# A nanobody against a Bacteroidota nucleotidyl transferase domain

The starting design was a nanobody seated against a largely helical face of a polymerase nucleotidyl transferase domain-containing protein from Bacteroidota. All structures and binding outcomes here were computed, and none was measured.

Target sequence: MLDREQILNYLSANKAYFTSKYYVDKIGITGSFSRGDYTKNSDIDIVVFFNKEAKNNRIFRLYINLQEELEKHFHRNIDIIVNGKVLPAFQDKVLKETQYV

Starting nanobody, numbered sequentially: EVQLQESGGGLVQAGGSLRLSCAASGRTDNIAFMGWFRQAPGKEREFVAEIQFEADITYYADSVKGRFTISRDNAKNTVYLQMNSLKPEDTAVYYCAALRLDYKLKRYWGQGTQVTVSS

Co-folded model of the target and the binder:
Amino acid sequence: MLDREQILNYLSANKAYFTSKYYVDKIGITGSFSRGDYTKNSDIDIVVFFNKEAKNNRIFRLYINLQEELEKHFHRNIDIIVNGKVLPAFQDKVLKETQYV
Amino acid sequence: EVQLQESGGGLVQAGGSLRLSCAASGRTDNIAFMGWFRQAPGKEREFVAEIQFEADITYYADSVKGRFTISRDNAKNTVYLQMNSLKPEDTAVYYCAALRLDYKLKRYWGQGTQVTVSS
């Protein structure tokens, strides 16, 4: 079963790649994989901060391409949570649970 | 949920034009982005164009800049892709996509419409 450490190790090992290809400033996991209460069918919740070069020009493209790449790699549904594109009440909860690499 | 219905694909000669439409239905009031991707046989799906709803800001892939224009109607439920000066390399299935903001962004895809450009 896919576990939290496998996800974190992959994100950590590929941090420079995500920065270069997807303009990622920070990336981490949140939700059930961060809390430890995930199941074999849990979605992987990824929090992303895109750098300033991406913010106003490419979010749609970057969101969709990153999500699909991670779905292909993990064979799981990936939820991408983009900082600043979340309702404020949910953003605070999500960011408190986030474990960055 | 959001349903996306593409239309307007077809066969056209090189140099010609087509207009694709993508009608969104269902829970459309929080759609933040819509746009188009395309996939030619044996190739990866690639970005074509997007429109960001808050300010109607548009972006294009380099391969289509100056030839394609994305727009939406005032009712905010339908997005168009005007494709001018079409080339054989524009031949692909064109997919509409939307990102709707619930508590976070959620992705929706249409079923695709075929565009074939003959030389």

The binder's Phe33, Phe37, Phe47, Glu50, Ala97 and Leu99 surrounded target Phe60, while its Glu44 and Arg45 formed salt bridges with target Lys72 and Glu68. Its CDR3 loop reached the target strand carrying Asp79 and the loop beyond. Each design was made from, and compared with, the best so far, called the baseline.

## CDR3 and the central patch

With glycine in place of binder Glu50 and arginine in place of Lys106, the predicted interaction was greatly weakened. Glu50 had packed on target Phe60, whereas Lys106 had only grazed target Tyr63. No reliable pose emerged. Glycine may have left a gap beside Phe60, but the two effects could not be separated.

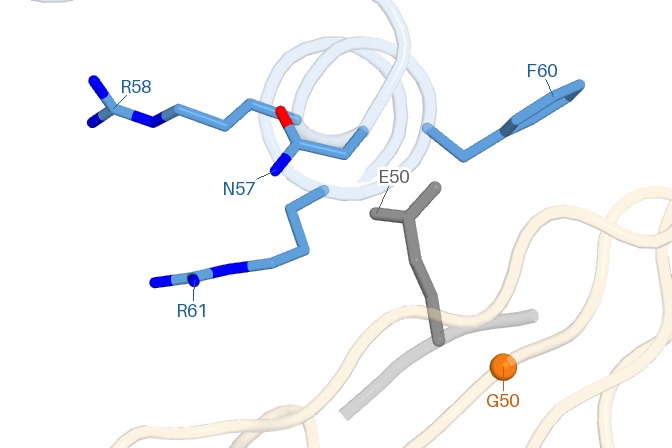
Glycine in place of Glu50 near target Phe60 and Arg61, with the old side chain gray, the new orange and target residues blue. Throughout, dashed lines are the polar contacts of just the one model drawn; the discussion ignores those that don't recur across predictions.

Isoleucine in place of binder Leu105 reduced predicted binding. Leucine had packed on target Tyr63 and Lys85, its backbone hydrogen-bonding to Tyr63. Isoleucine packed on Tyr63 and Val82 and bonded instead to the backbone of target Ile80. Branching near the backbone probably shifted CDR3, since binder Tyr103 also lost its backbone bond to target Leu87.

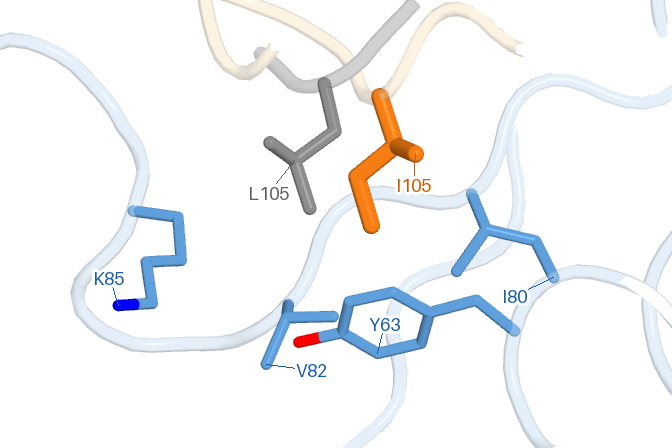
Isoleucine in place of Leu105, with target Tyr63, Ile80, Val82 and Lys85.

The design with tryptophan in place of binder Met34 and histidine in place of Lys104 was predicted to bind on par with the baseline. Position 34 scarcely reached target Phe60 with either side chain. Histidine traded lysine's salt bridge to target Asp79 for a hydrogen bond, stayed against Ile81 and added packing on Phe90, which may have compensated. Neither substitution was kept.

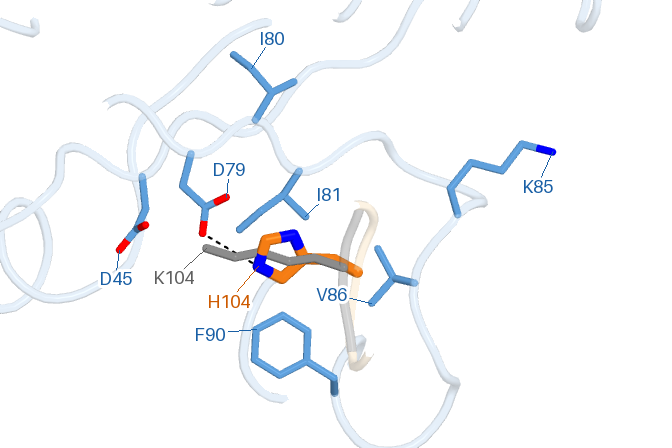
Histidine in place of Lys104, with target Asp79, Ile81 and Phe90.

Valine in place of binder Phe33, together with serine in place of Arg107, left the modelled hold far looser. Phe33 had covered target Ile59 and Phe60. Arg107 had packed on target Ile64, hydrogen-bonded to Gln67 and paired with Glu71. The complex could not be modelled with confidence, and either shortened side chain might have been responsible.

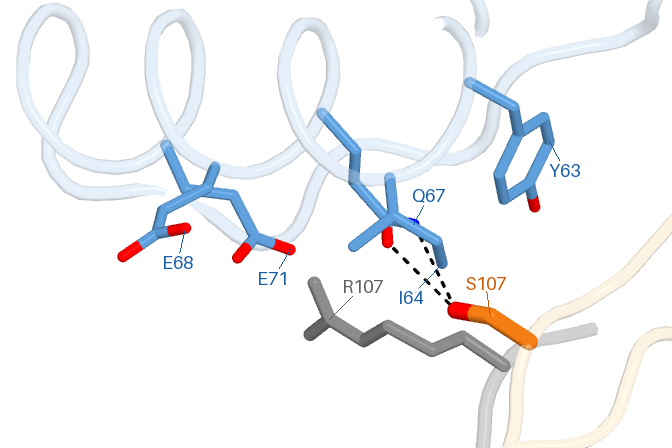
Serine in place of Arg107, with target Ile64, Gln67 and Glu71.

Proline in place of binder Leu99, with asparagine in place of Asp102, was strongly unfavorable for predicted binding. Leu99 had packed on target Phe60, Tyr63 and Ile64, while Asp102 merely brushed Leu87. No dependable pose was found. Proline restricts the backbone and lacks leucine's reach, making it the likelier, though unproven, cause.

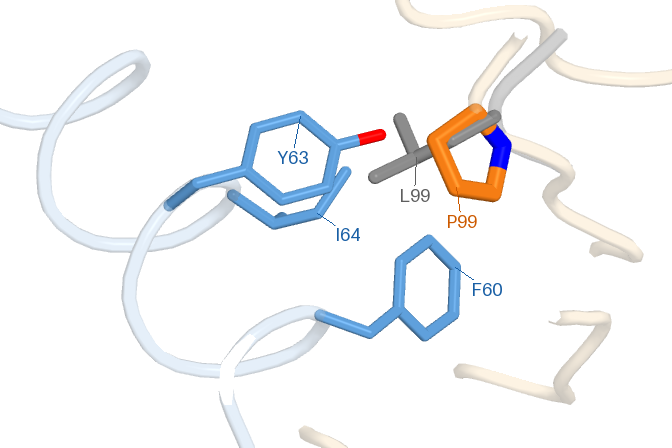
Proline in place of Leu99, with target Phe60, Tyr63 and Ile64.

With serine alone in place of binder Phe33, the predicted interaction was severely weakened. The ring that had covered target Ile59 and Phe60 was gone, and the pose became uncertain. A small polar side chain apparently could not shield this hydrophobic surface.

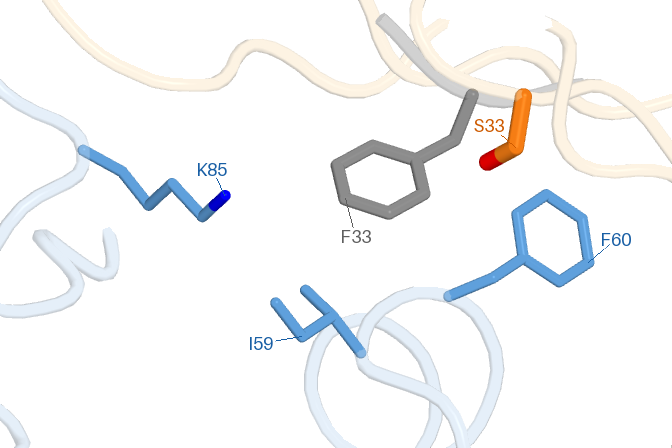
Serine in place of Phe33, with target Ile59, Phe60 and Lys85.

## CDR2 and the rim

Tryptophan in place of binder Glu50, with serine in place of Gln52, sharply reduced predicted binding. Glu50 had lain against target Phe60, while Gln52 only skimmed Asn56 and Asn57. No trustworthy pose remained. The bulky indole may have crowded Phe60, although it was never tested alone.

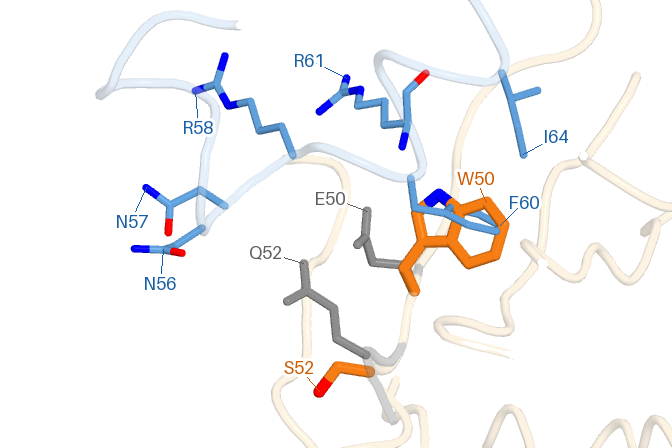
Tryptophan in place of Glu50 and serine in place of Gln52, laid onto the earlier design's pose near target Asn56, Asn57 and Phe60.

The design with aspartate in place of binder Tyr59 and isoleucine in place of Leu101 roughly matched the baseline in predicted binding. Tyrosine's packing and hydrogen bonds with target Asn56 and Asn57 gave way to a salt bridge with Arg61. Position 101 stayed marginal, and binder Lys104 lost its packing on target Ile81. Gains and losses seemed to cancel, and the baseline stood.

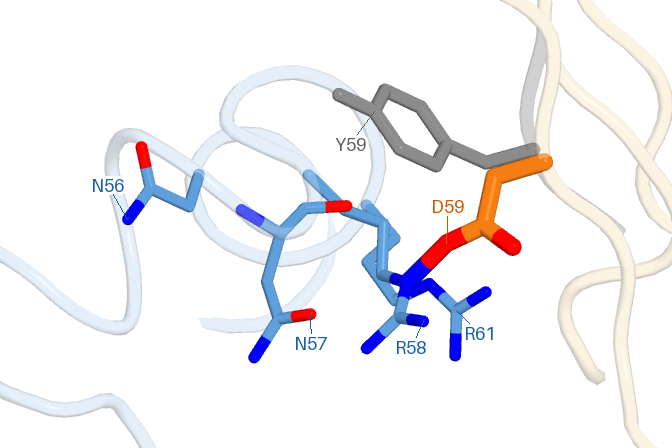
Aspartate in place of Tyr59, with target Asn56, Asn57 and Arg61.

Methionine in place of binder Leu101 left the modelled hold looser. Leucine had hardly touched target Lys85 and Val86, whereas methionine packed on Lys85. However, hydrogen bonds to target Asn57 and Leu87 disappeared, as did binder Ala97's packing on Phe60. The new contact may have nudged the whole binder out of position.

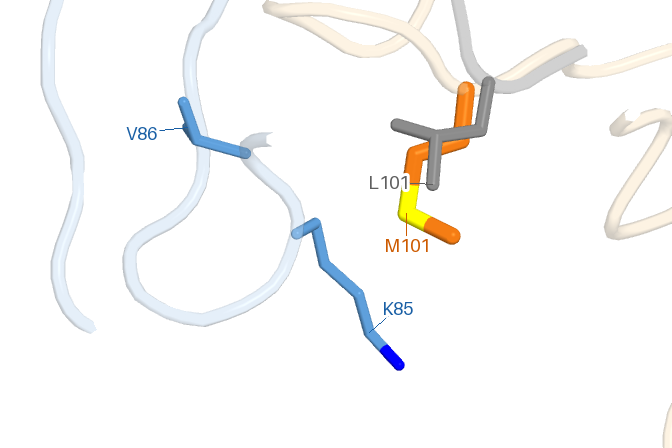
Methionine in place of Leu101, with target Lys85 and Val86.

Valine in place of binder Glu50, with histidine in place of Lys104, was unfavorable for predicted binding. Valine still packed on target Phe60, histidine again hydrogen-bonded to Asp79, and binder Tyr59 lost its bond to target Asn57. Histidine's earlier tolerance cast suspicion on valine, though neither was isolated.

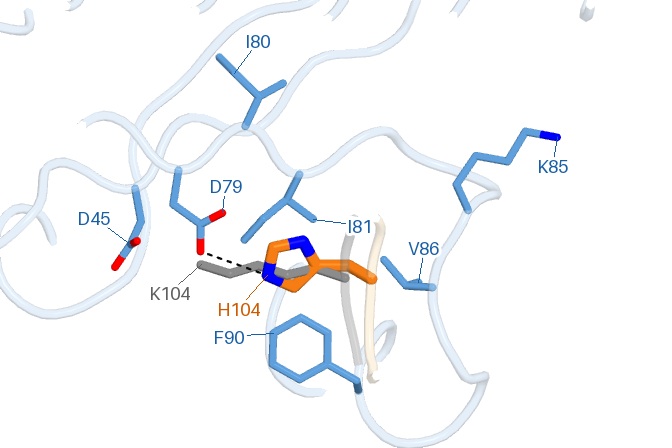
Histidine in place of Lys104, with target Asp79, Ile81 and Val86.

## Around target Phe60

With tyrosine in place of binder Phe33, the predicted interaction was strengthened, and this design became the baseline. The ring still packed on target Phe60, though no longer on Ile59. Tyrosine retained the aromatic bulk that serine and valine lacked, but the contacts did not explain its advantage over phenylalanine.

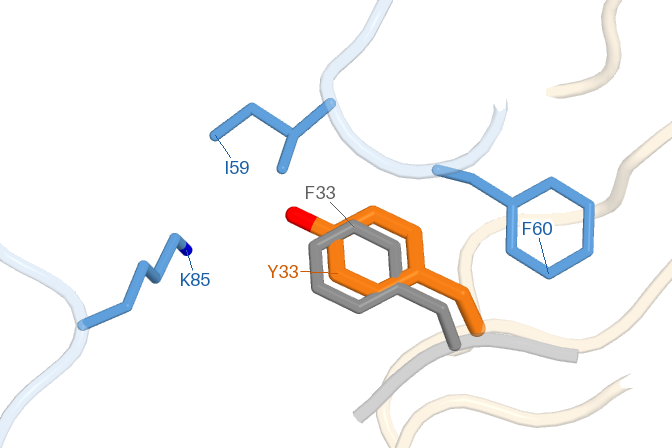
Tyrosine in place of Phe33, with target Ile59, Phe60 and Lys85.

Isoleucine in place of binder Leu99 reduced predicted binding. Both isomers packed on target Phe60, Tyr63 and Ile64. Yet binder Phe37, Phe47 and Glu50 all lost contact with Phe60, while Ala32 gained it. The altered branching probably rearranged the pocket around that ring.

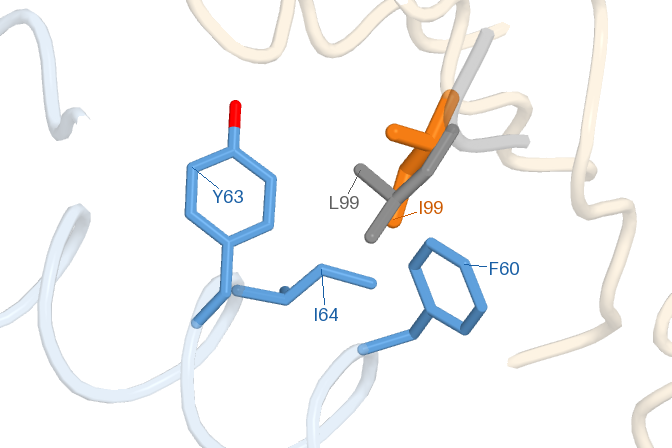
Isoleucine in place of Leu99, with target Phe60, Tyr63 and Ile64.

The design combining serine in place of binder Gly35 with isoleucine in place of Leu99 was predicted to bind far more weakly than the baseline. Gly35 had lain just within reach of target Phe60, beside Leu99's packing, and no credible pose survived. Since isoleucine alone did less damage, serine probably added crowding to an already disturbed pocket.

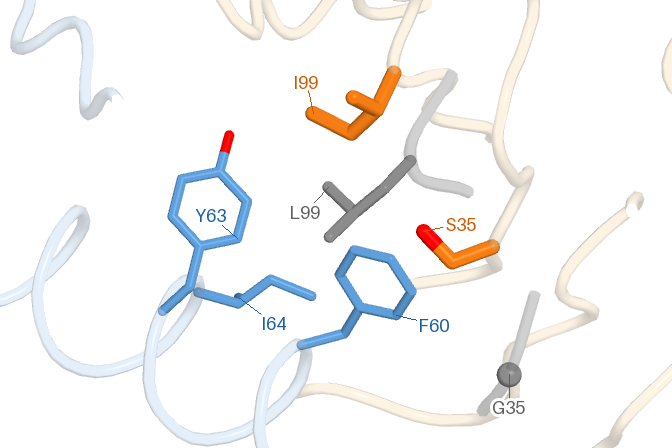
Serine in place of Gly35 and isoleucine in place of Leu99, with target Phe60, Tyr63 and Ile64.

## Near target Arg61 and Leu87

Aspartate in place of binder Tyr59, this time alone, left the modelled hold tighter and was carried forward. In the Tyr33 baseline, Tyr59 had only packed on target Arg58. Aspartate formed a salt bridge with target Arg61, binder Glu50 joined it, and Tyr33 gained packing on target Ile59. The earlier neutral result may have reflected the accompanying Ile101, or the hydrogen bonds Tyr59 then had to give up.

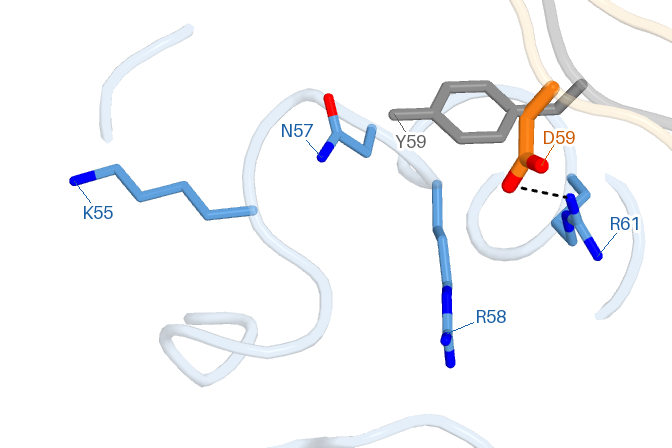
Aspartate in place of Tyr59, with target Asn57, Arg58 and Arg61.

Isoleucine in place of binder Asp102 was unfavorable for predicted binding. Both residues barely reached target Leu87, so the contacts offered no explanation. An exposed hydrophobic side chain may have suited the loop poorly.

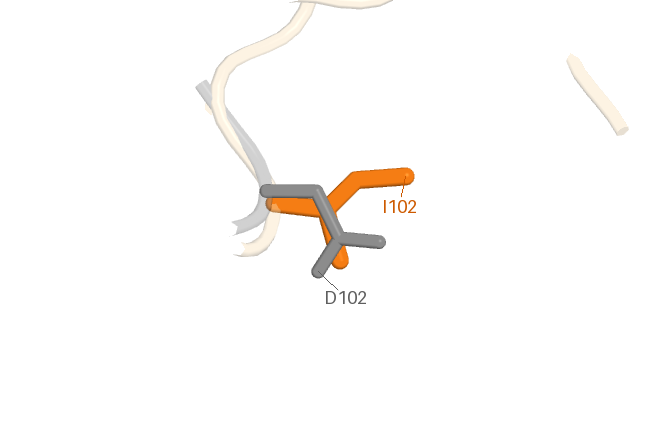
Isoleucine in place of Asp102, with no target residue close enough to be drawn.

With serine in place of binder Ile57 and asparagine in place of Tyr103, the predicted interaction was strengthened, and both were kept. Serine largely gave up isoleucine's packing on target Asn57. Asparagine preserved the backbone bond to target Leu87 and the packing on Phe90. The contacts did not account for the gain, and neither substitution could be credited alone.

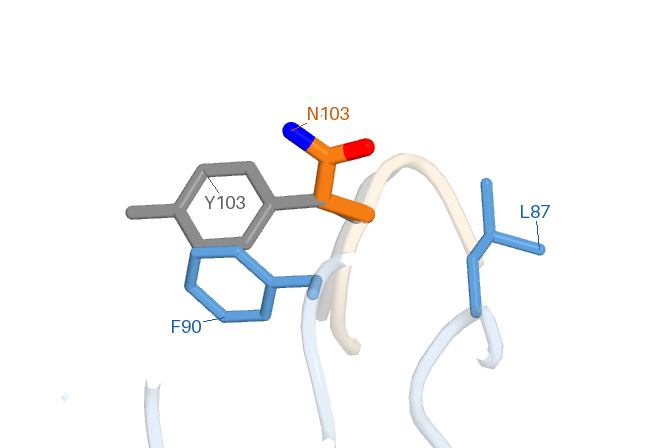
Asparagine in place of Tyr103, with target Leu87 and Phe90.

## What the target wants

The best design carried Tyr33, Ser57, Asp59 and Asn103. Its interface was modelled confidently, and its predicted binding far exceeded that of the start. Tyr33 now also hydrogen-bonded to target Lys85 and the backbone of Asn56, suggesting a use for its hydroxyl.

Final nanobody: EVQLQESGGGLVQAGGSLRLSCAASGRTDNIAYMGWFRQAPGKEREFVAEIQFEADSTDYADSVKGRFTISRDNAKNTVYLQMNSLKPEDTAVYYCAALRLDNKLKRYWGQGTQVTVSS

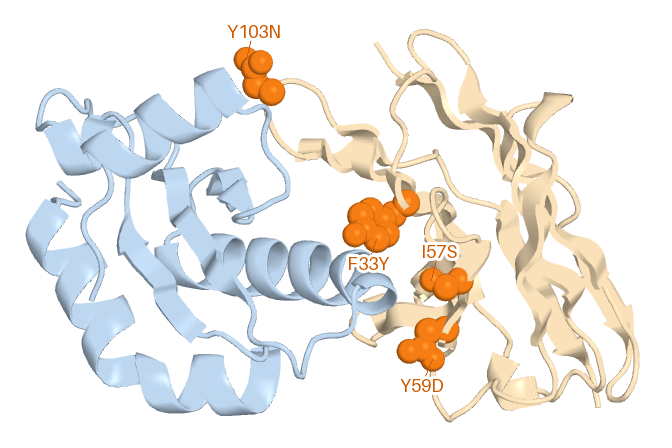
The final complex, with the target pale blue, the binder pale orange and side chains differing from the start as orange spheres.

The predictions favored a close-fitting pocket around target Phe60 and Ile64: an aromatic at binder position 33, preferably tyrosine, leucine at 99 and probably glycine at 35, supported by the unchanged Phe37, Phe47 and Trp109. Beside it, they favored acidic residues at binder positions 50 and 59 facing target Arg61.

In CDR3, they favored leucine at 105 against target Tyr63, a backbone bond from position 103 to target Leu87, and a hydrogen-bond donor at 104 for target Asp79. Binder Glu44, Arg45 and Arg107 supplied polar contacts throughout the best design's rim, although their individual worth was not established.

The predictions argued against small residues at binder position 33, isoleucine at 99, 102 or 105, and methionine at 101. Every design that replaced Glu50 also fared worse, though always alongside a second substitution.